Scientist: A phenylalanine ends one strand of our target, just ahead of a glycine and a cysteine in a loop. The protein is the iron-sulfur cluster assembly enzyme IscU: MSLVRNSSRLLRSQLKRVQSVPVALYHENVVEHYENPRNVGSLDKKDVTVGTGLVGAPACGDVMKLQIKVDENGKIVDAKFKTFGCGSAIASSSLATEWVKGKSIDEAGKLKNTDIAKELRLPPVKLHCSMLAEDAIKAALADYKVKQQKKVAN

The starting minibinder, our first template, is: EKILFESLFKFFKDDFIYYLEVRIKEDDNGKITYSLDLRRSDKGHESEMDFDDKEEFLETLRFILRLFNQ

The predicted pose of the binder on its target:
């Protein structure tokens, strides 16, 4: 622990400088979601009405946590995300949570990465970000469904 | 806001270098919060994850360690 403290201060300063990505390298829709992300935050994982998806793509350094809250009618009434990643990963998470709010879990399960990629105008090298967002939604839906099955069985 | 603990971990996966910075913080009201900042050395990184809940922080940290340190 202590051997890293002084290195941490210096590296943290360098990390903050290299964390900046020129905004002009992204399509306008990515910039919008990056600068004004929707639904950043978390929901209570222990709430049986909350589904949590935690997915990652280590080759790109992206990690997404995405949560949905579902009401008694099967409608997604809240969605939250936290994402490590480039601007495209953040924008994909932001758009995905925005899109699924107000939808049924069945409708949300039909969300495709290609729709996210098209809306954000993602270049080919960034298509994996939209795939990860689709994976996050599906993981959150699966977690919710498992929680509902366990609640009924108990 | 003050930092109560911070540490930086460096590890390799698939020929890439990763940095994971872990912080425990106290806000102006004395509330303990947590943060994780994961970056690949050859990429920019635009965000960190913040946590109010210790179990959420630990779960996410364990996930990252399993995913990137295989």

Colleague: Every structure and binding effect we discuss is a computed prediction, with nothing measured. The starting design has no reliable placement on IscU. Substitutions always refer to the binder.

Scientist: Does L38M+L67I bind more tightly than the template?

Colleague: Yes, more tightly in the prediction, and it becomes the template. A defined complex emerges, with strand residue Met38 against the target's Phe84 and helix residue Ile67 against its Pro58. Both pairings are nonpolar, though their contributions can't be separated.

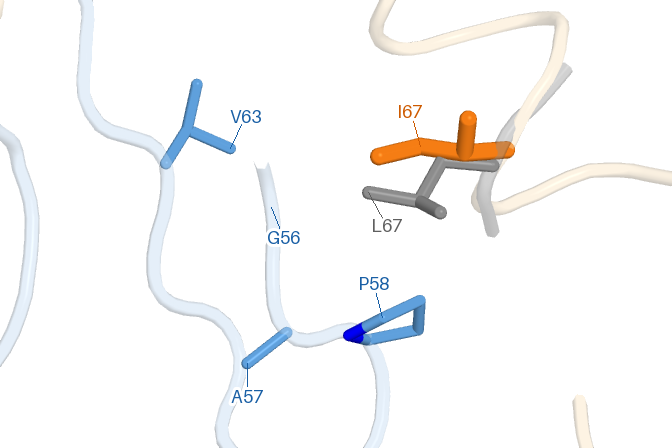
L67I near target Gly56, Ala57, Pro58 and Val63, with the old side chain gray, the new one orange and target residues blue. Each close-up shows one of several predicted models, with close polar atoms joined by dashes; the text follows the consensus of the predictions, so the two can differ.

Scientist: Is Y19A+I67M expected to enhance or reduce affinity?

Colleague: Expected to do neither, so the template stays. Strand position 19 gives up the target's Leu11, while Met67 keeps its Pro58 and adds Gly56 and Val63. Loss and gain may cancel, or both may matter little.

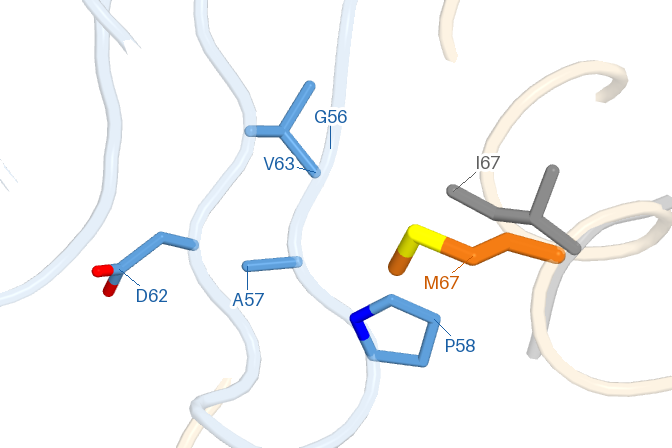
I67M near target Gly56, Ala57, Pro58, Asp62 and Val63.

Scientist: Suppose I say M38L+M49A would impair recognition. True?

Colleague: True, as modelled, and we drop it. The binder no longer docks convincingly. Met38 lay against the target's Phe84, and Met49, on another strand, against its Val63, Lys82, Thr83 and Phe84. Alanine is probably too short for that patch, but restoring Leu38 may also hurt.

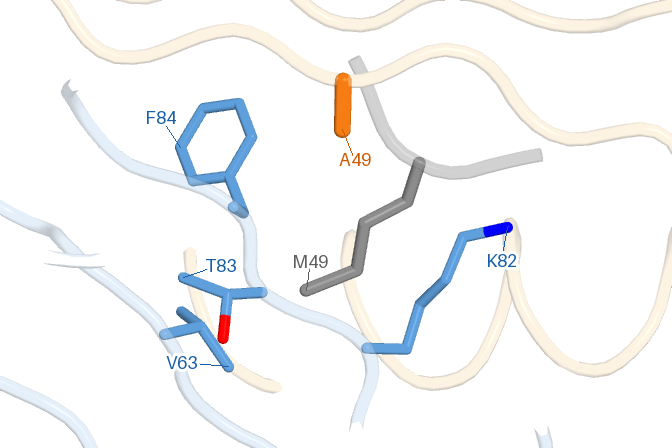
M49A near target Val63, Lys82, Thr83 and Phe84.

Scientist: What happens to binding with D37E+F63M?

Colleague: It likely goes down, with no dependable pose, so neither is kept. Strand residue Asp37 only grazed the target's Leu15, whereas helix residue Phe63 covered its Leu54, Val55, Gly56 and Val63. I suspect the lost ring, since glycine leaves room for a flat side chain to lie close.

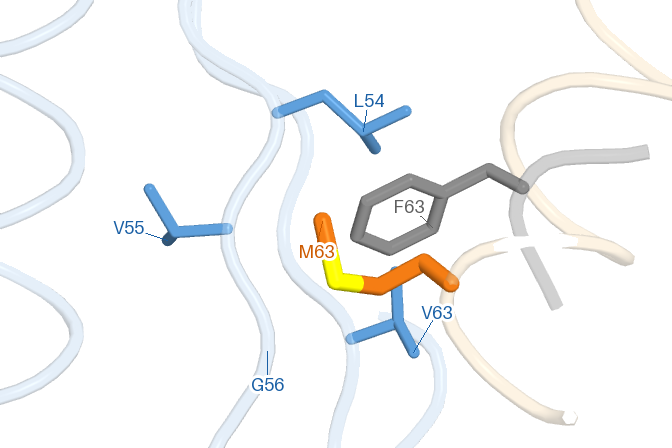
F63M near target Leu54, Val55, Gly56 and Val63.

Scientist: Does E56N+F63M bind more tightly than the template?

Colleague: No, the prediction is far weaker binding and no settled placement. We discard it. Besides losing the ring, the helix loses Glu56, which formed salt bridges with the target's Lys65 and Lys82. Neutral asparagine can't replace that charge, which may explain the steeper fall.

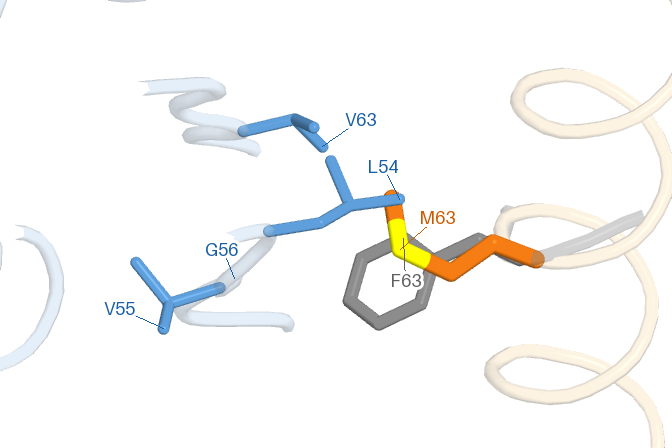
F63M laid onto the template's pose, near target Leu54, Val55, Gly56 and Val63.

Scientist: Should E6Q+L8N+R40M+M49F enhance or reduce affinity?

Colleague: It is expected to reduce it, and the template stands. The pose becomes uncertain. On the binder's strands, Glu6 paired with target Arg12, Leu8 touched target Leu11, and Arg40 hydrogen-bonded to the backbone of target Ala59. A rigid ring may also fit poorly where Met49 lay, but no single cause is isolated.

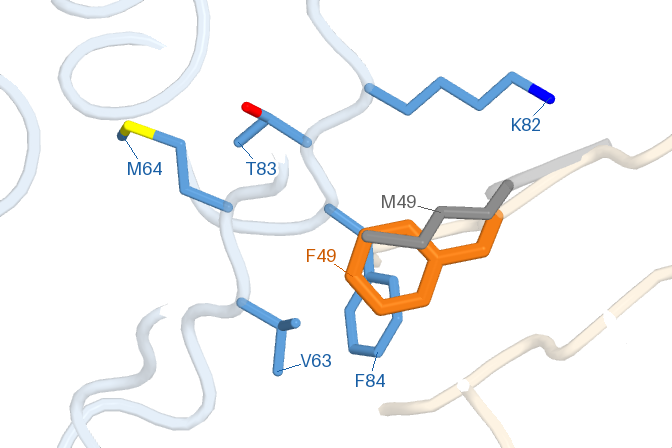
M49F laid onto the template's pose, near target Val63, Met64, Lys82, Thr83 and Phe84.

Scientist: L36S+D37V would impair recognition. True?

Colleague: Not true; predicted recognition stays steady, and so does the template. Strand position 36 skims the target's Phe84 before and after, and 37 trades a glancing touch on its Leu15 for one on Phe84. Binder Ser47 gains contact with that ring, while hydrogen bonds to the backbone of target Pro58, Ala59 and Cys60 disappear.

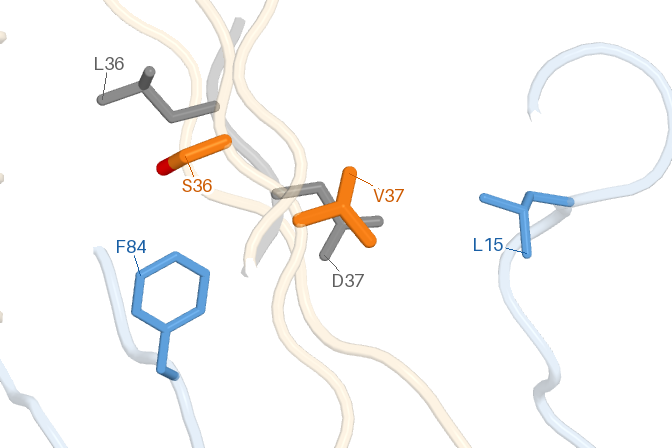
D37V and L36S near target Leu15 and Phe84.

Scientist: What becomes of binding with R40K+S47V+E48V+F51Y?

Colleague: It likely drops, leaving no trustworthy pose, so we pass. Strand residue Ser47 hydrogen-bonded to the backbone of target Thr83 and touched target Ile90; valine is bulkier and lacks a hydroxyl. Arg40's backbone partner is also at stake, while Glu48 and Phe51 made only light contact. The blame may be shared.

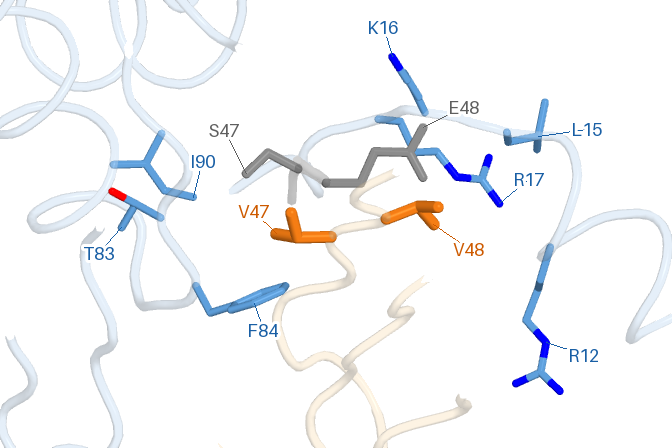
S47V and E48V near target Arg12, Leu15, Lys16, Arg17, Thr83, Phe84 and Ile90.

Scientist: Does E6D bind more tightly than the template?

Colleague: No, just as tightly by prediction, and it isn't adopted. The shorter Asp6 stops nestling against the target's Arg12 but keeps the salt bridge, so side-chain length seems unimportant here.

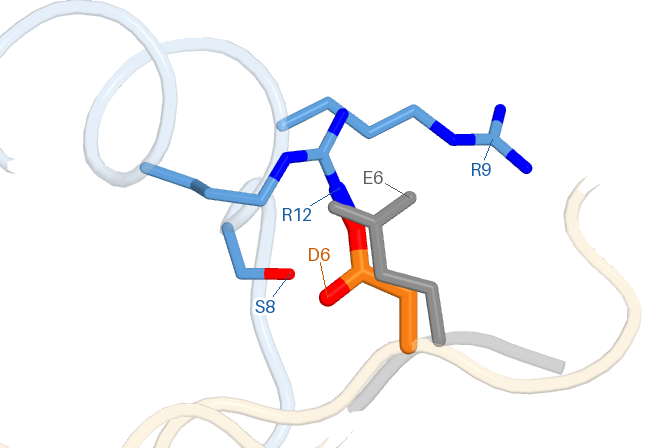
E6D near target Ser8, Arg9 and Arg12.

Scientist: Is Y18F+D37T+T60V+I67L expected to be enhancing or reducing?

Colleague: Expected to enhance affinity, and all four enter the template. Strand position 18 exchanges a hydrogen bond to the backbone of target Pro58 for nonpolar contact with its Cys60 and Gly61. Leu67 reaches target Gly56 as well as Pro58. Thr37 brushes target Phe84, and helix residue Val60 brushes target Leu54 and Lys65. Broader nonpolar coverage plausibly helps, though no substitution earns the credit alone.

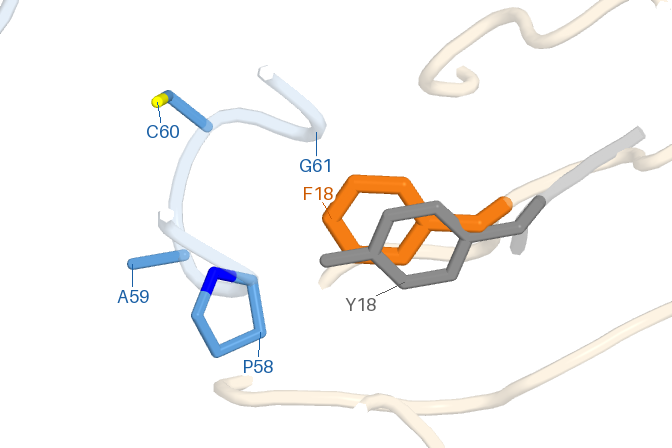
Y18F near target Pro58, Ala59, Cys60 and Gly61.

Scientist: E6R+L8F+K10R+I64E would impair recognition. True?

Colleague: True, in the prediction, so we leave it. The first three, on one strand, have little target contact before or after. Helix residue Ile64 lay against the target's Phe84, and glutamate puts a charge beside that ring and Gly61, which is probably costly. The pose shifts, and binder Phe18 loses target Gly61.

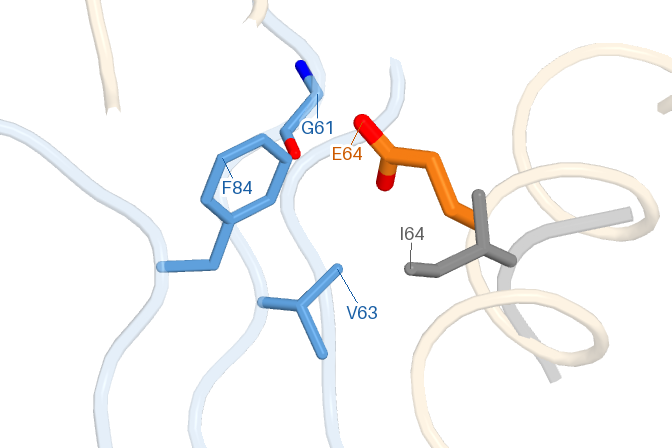
I64E near target Gly61, Val63 and Phe84.

Scientist: What happens to binding with L8W?

Colleague: It likely stays put, and the template keeps Leu8, which by now has no stable target contact. Tryptophan reaches the target's Leu11, but binder Lys43 loses its bond to the backbone of target Cys60 and sits near the like-charged Lys126. The added bulk brings no net benefit.

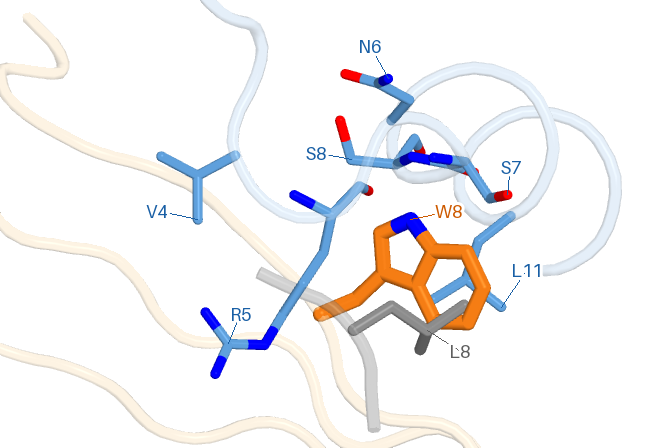
L8W near target Val4, Arg5, Asn6, Ser7, Ser8 and Leu11.

Scientist: Does F16I bind more tightly than the template?

Colleague: Yes, it is predicted to, and we carry it forward. Local contacts don't explain why: strand residue Phe16 scarcely met the target's Ala59, and Ile16 has no lasting partner. The benefit may come from a shifted pose, in which Met49 picks up target Val63 and Arg40 moves its backbone bond from target Ala59 to Cys60.

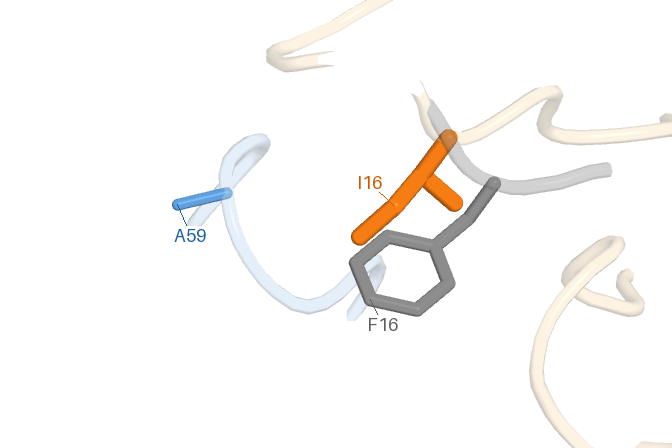
F16I near target Ala59.

Scientist: Would K13Q+I64T enhance or reduce affinity?

Colleague: It is expected to enhance it, and both join the template. Strand position 13 sheds its charge and stays in light contact with the target's Pro58. Thr64 still rests against target Phe84, and binder Phe68 gains target Gly61. Threonine is branched and uncharged like isoleucine, which may suit that spot better than glutamate, though either substitution could supply the gain.

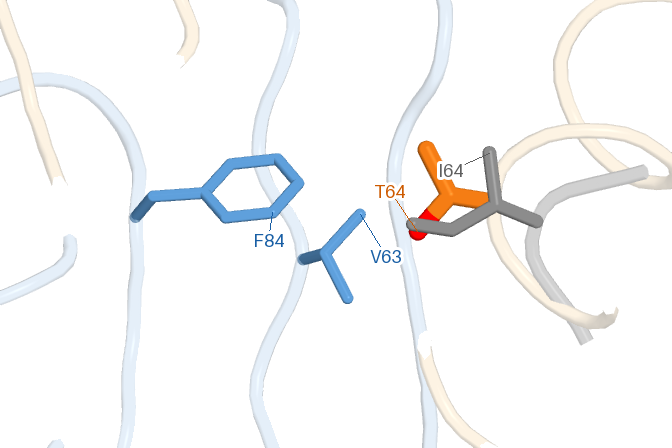
I64T near target Val63 and Phe84.

Scientist: E48Q+E55D would impair recognition. True?

Colleague: Not true; modelled recognition holds steady, and the template is unchanged. Strand position 48 remains at the fringe, adding a faint touch on target Lys16, and helix position 55 has no regular partner either way. Thr64 and Phe68 lose some packing without evident cost.

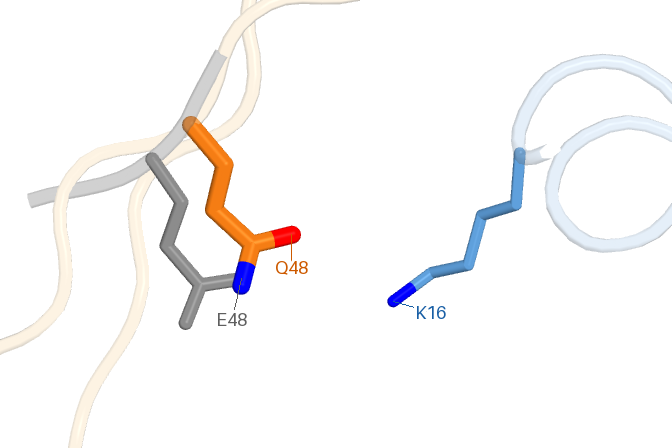
E48Q near target Lys16.

Scientist: What happens to binding with M49Q+D50E+V60A+F63Y?

Colleague: It likely falls sharply, with no credible pose, and we reject it. Glutamine makes Met49's position polar, and tyrosine adds a hydroxyl where Phe63 meets the target's nonpolar strand. Those seem likelier causes than shrinking the peripheral Val60 or changing Asp50, whose link to target Lys82 is a backbone hydrogen bond.

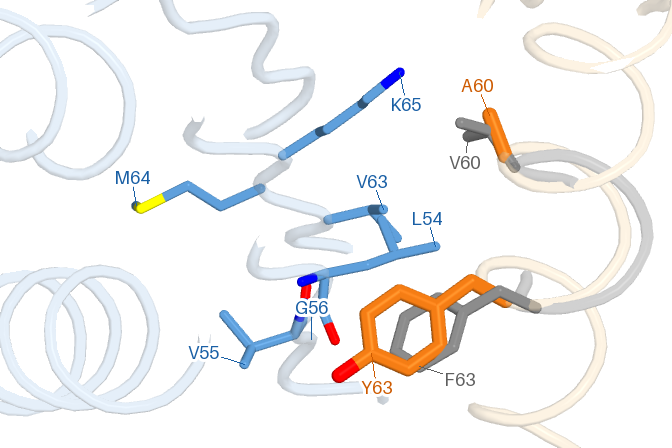
F63Y and V60A laid onto the template's pose, near target Leu54, Val55, Gly56, Val63, Met64 and Lys65.

Scientist: Does E6R+F12P+E46V+F68M bind more tightly than the template?

Colleague: No, about as tightly in the prediction, so nothing carries over. Strand positions 6 and 12 have no consistent target contact. Loop residue Glu46 loses its salt bridge to target Arg12, apparently a dispensable one, and Met68 on the helix covers target Pro58 and Gly61 as phenylalanine did.

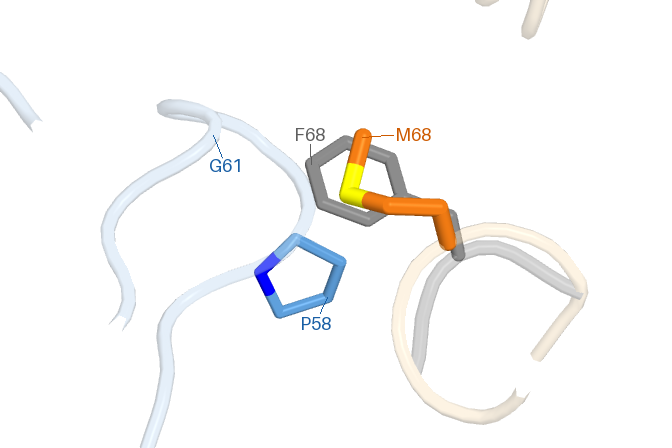
F68M near target Pro58 and Gly61.

Scientist: Is L36V+S47K+E56L+E59D expected to be enhancing or reducing?

Colleague: Expected to reduce affinity greatly, with no convincing placement, so it is set aside. Leu36 and Ser47 lay against the target's Phe84, and Ser47 bonded to its Gly85 backbone, where lysine may be too large. Leucine removes Glu56's salt bridges, and aspartate shortens helix residue Glu59, which reached target Lys45 and Lys65. Any of these could contribute.

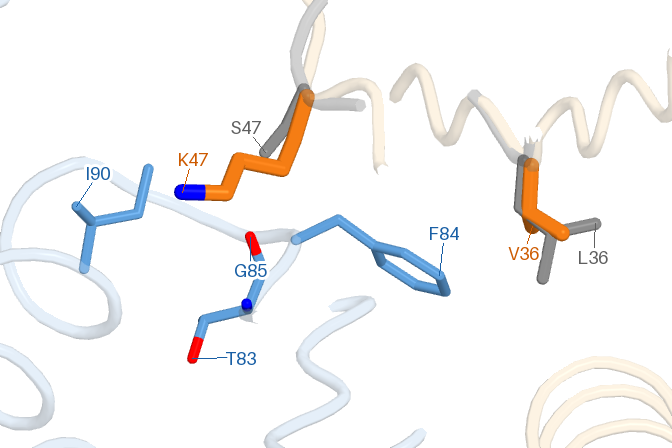
S47K and L36V laid onto the template's pose, near target Thr83, Phe84, Gly85 and Ile90.

Scientist: F18Y+K43R+F51I+L67M would impair recognition. True?

Colleague: True, and severely as predicted, so the template stays. Tyr18 trades target Cys60 for packing and a backbone bond at Ala59. Ile51 hardly reaches target Lys82, which Phe51 lay against, and Arg43 remains near the like-charged target Lys126. Met67 touches more of the target, while Ser47, Met49 and Phe68 each lose contact. These changes don't clearly account for so large a drop.

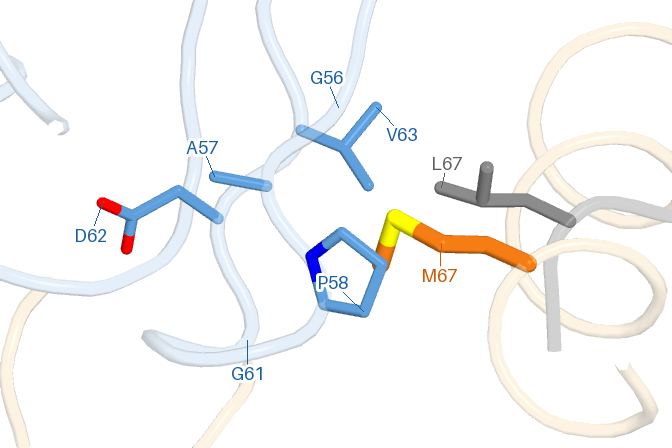
L67M near target Gly56, Ala57, Pro58, Gly61, Asp62 and Val63.

Scientist: Which design is best overall?

Colleague: The template from the K13Q+I64T step, predicted to bind far better than the start, with a confidently modelled interface. It carries K13Q+F16I+Y18F+D37T+L38M+T60V+I64T: EKILFESLFKFFQDDIIFYLEVRIKEDDNGKITYSLTMRRSDKGHESEMDFDDKEEFLEVLRFTLRLFNQ

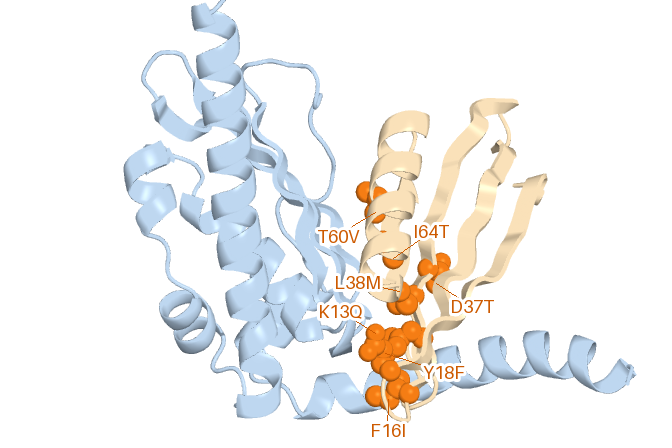
The final complex, with the target pale blue, the binder pale orange and side chains that differ from the start as orange spheres.

Scientist: So what does this target want from a binder?

Colleague: The predictions favor nonpolar cover for two neighboring patches. Around the target's Phe84, that means Met38 and Met49, supported by Leu36, a small Ser47 and an uncharged residue at 64. Along the target's stretch from Leu54 to Val63, it means Phe63, Phe18, and hydrophobic side chains at 67 and 68, where there is some latitude. Beside these patches, they favor Glu56 and Glu59 facing the target's lysines, with Phe51 against its Lys82.

They disfavor variants that replace Met49 or Phe63, neutralize Glu56, enlarge Ser47 or put a negative charge at 64, although each of those changes comes bundled with others. Extra contact with the target's N-terminal helix brings no predicted gain, and more contacts alone don't make a better design.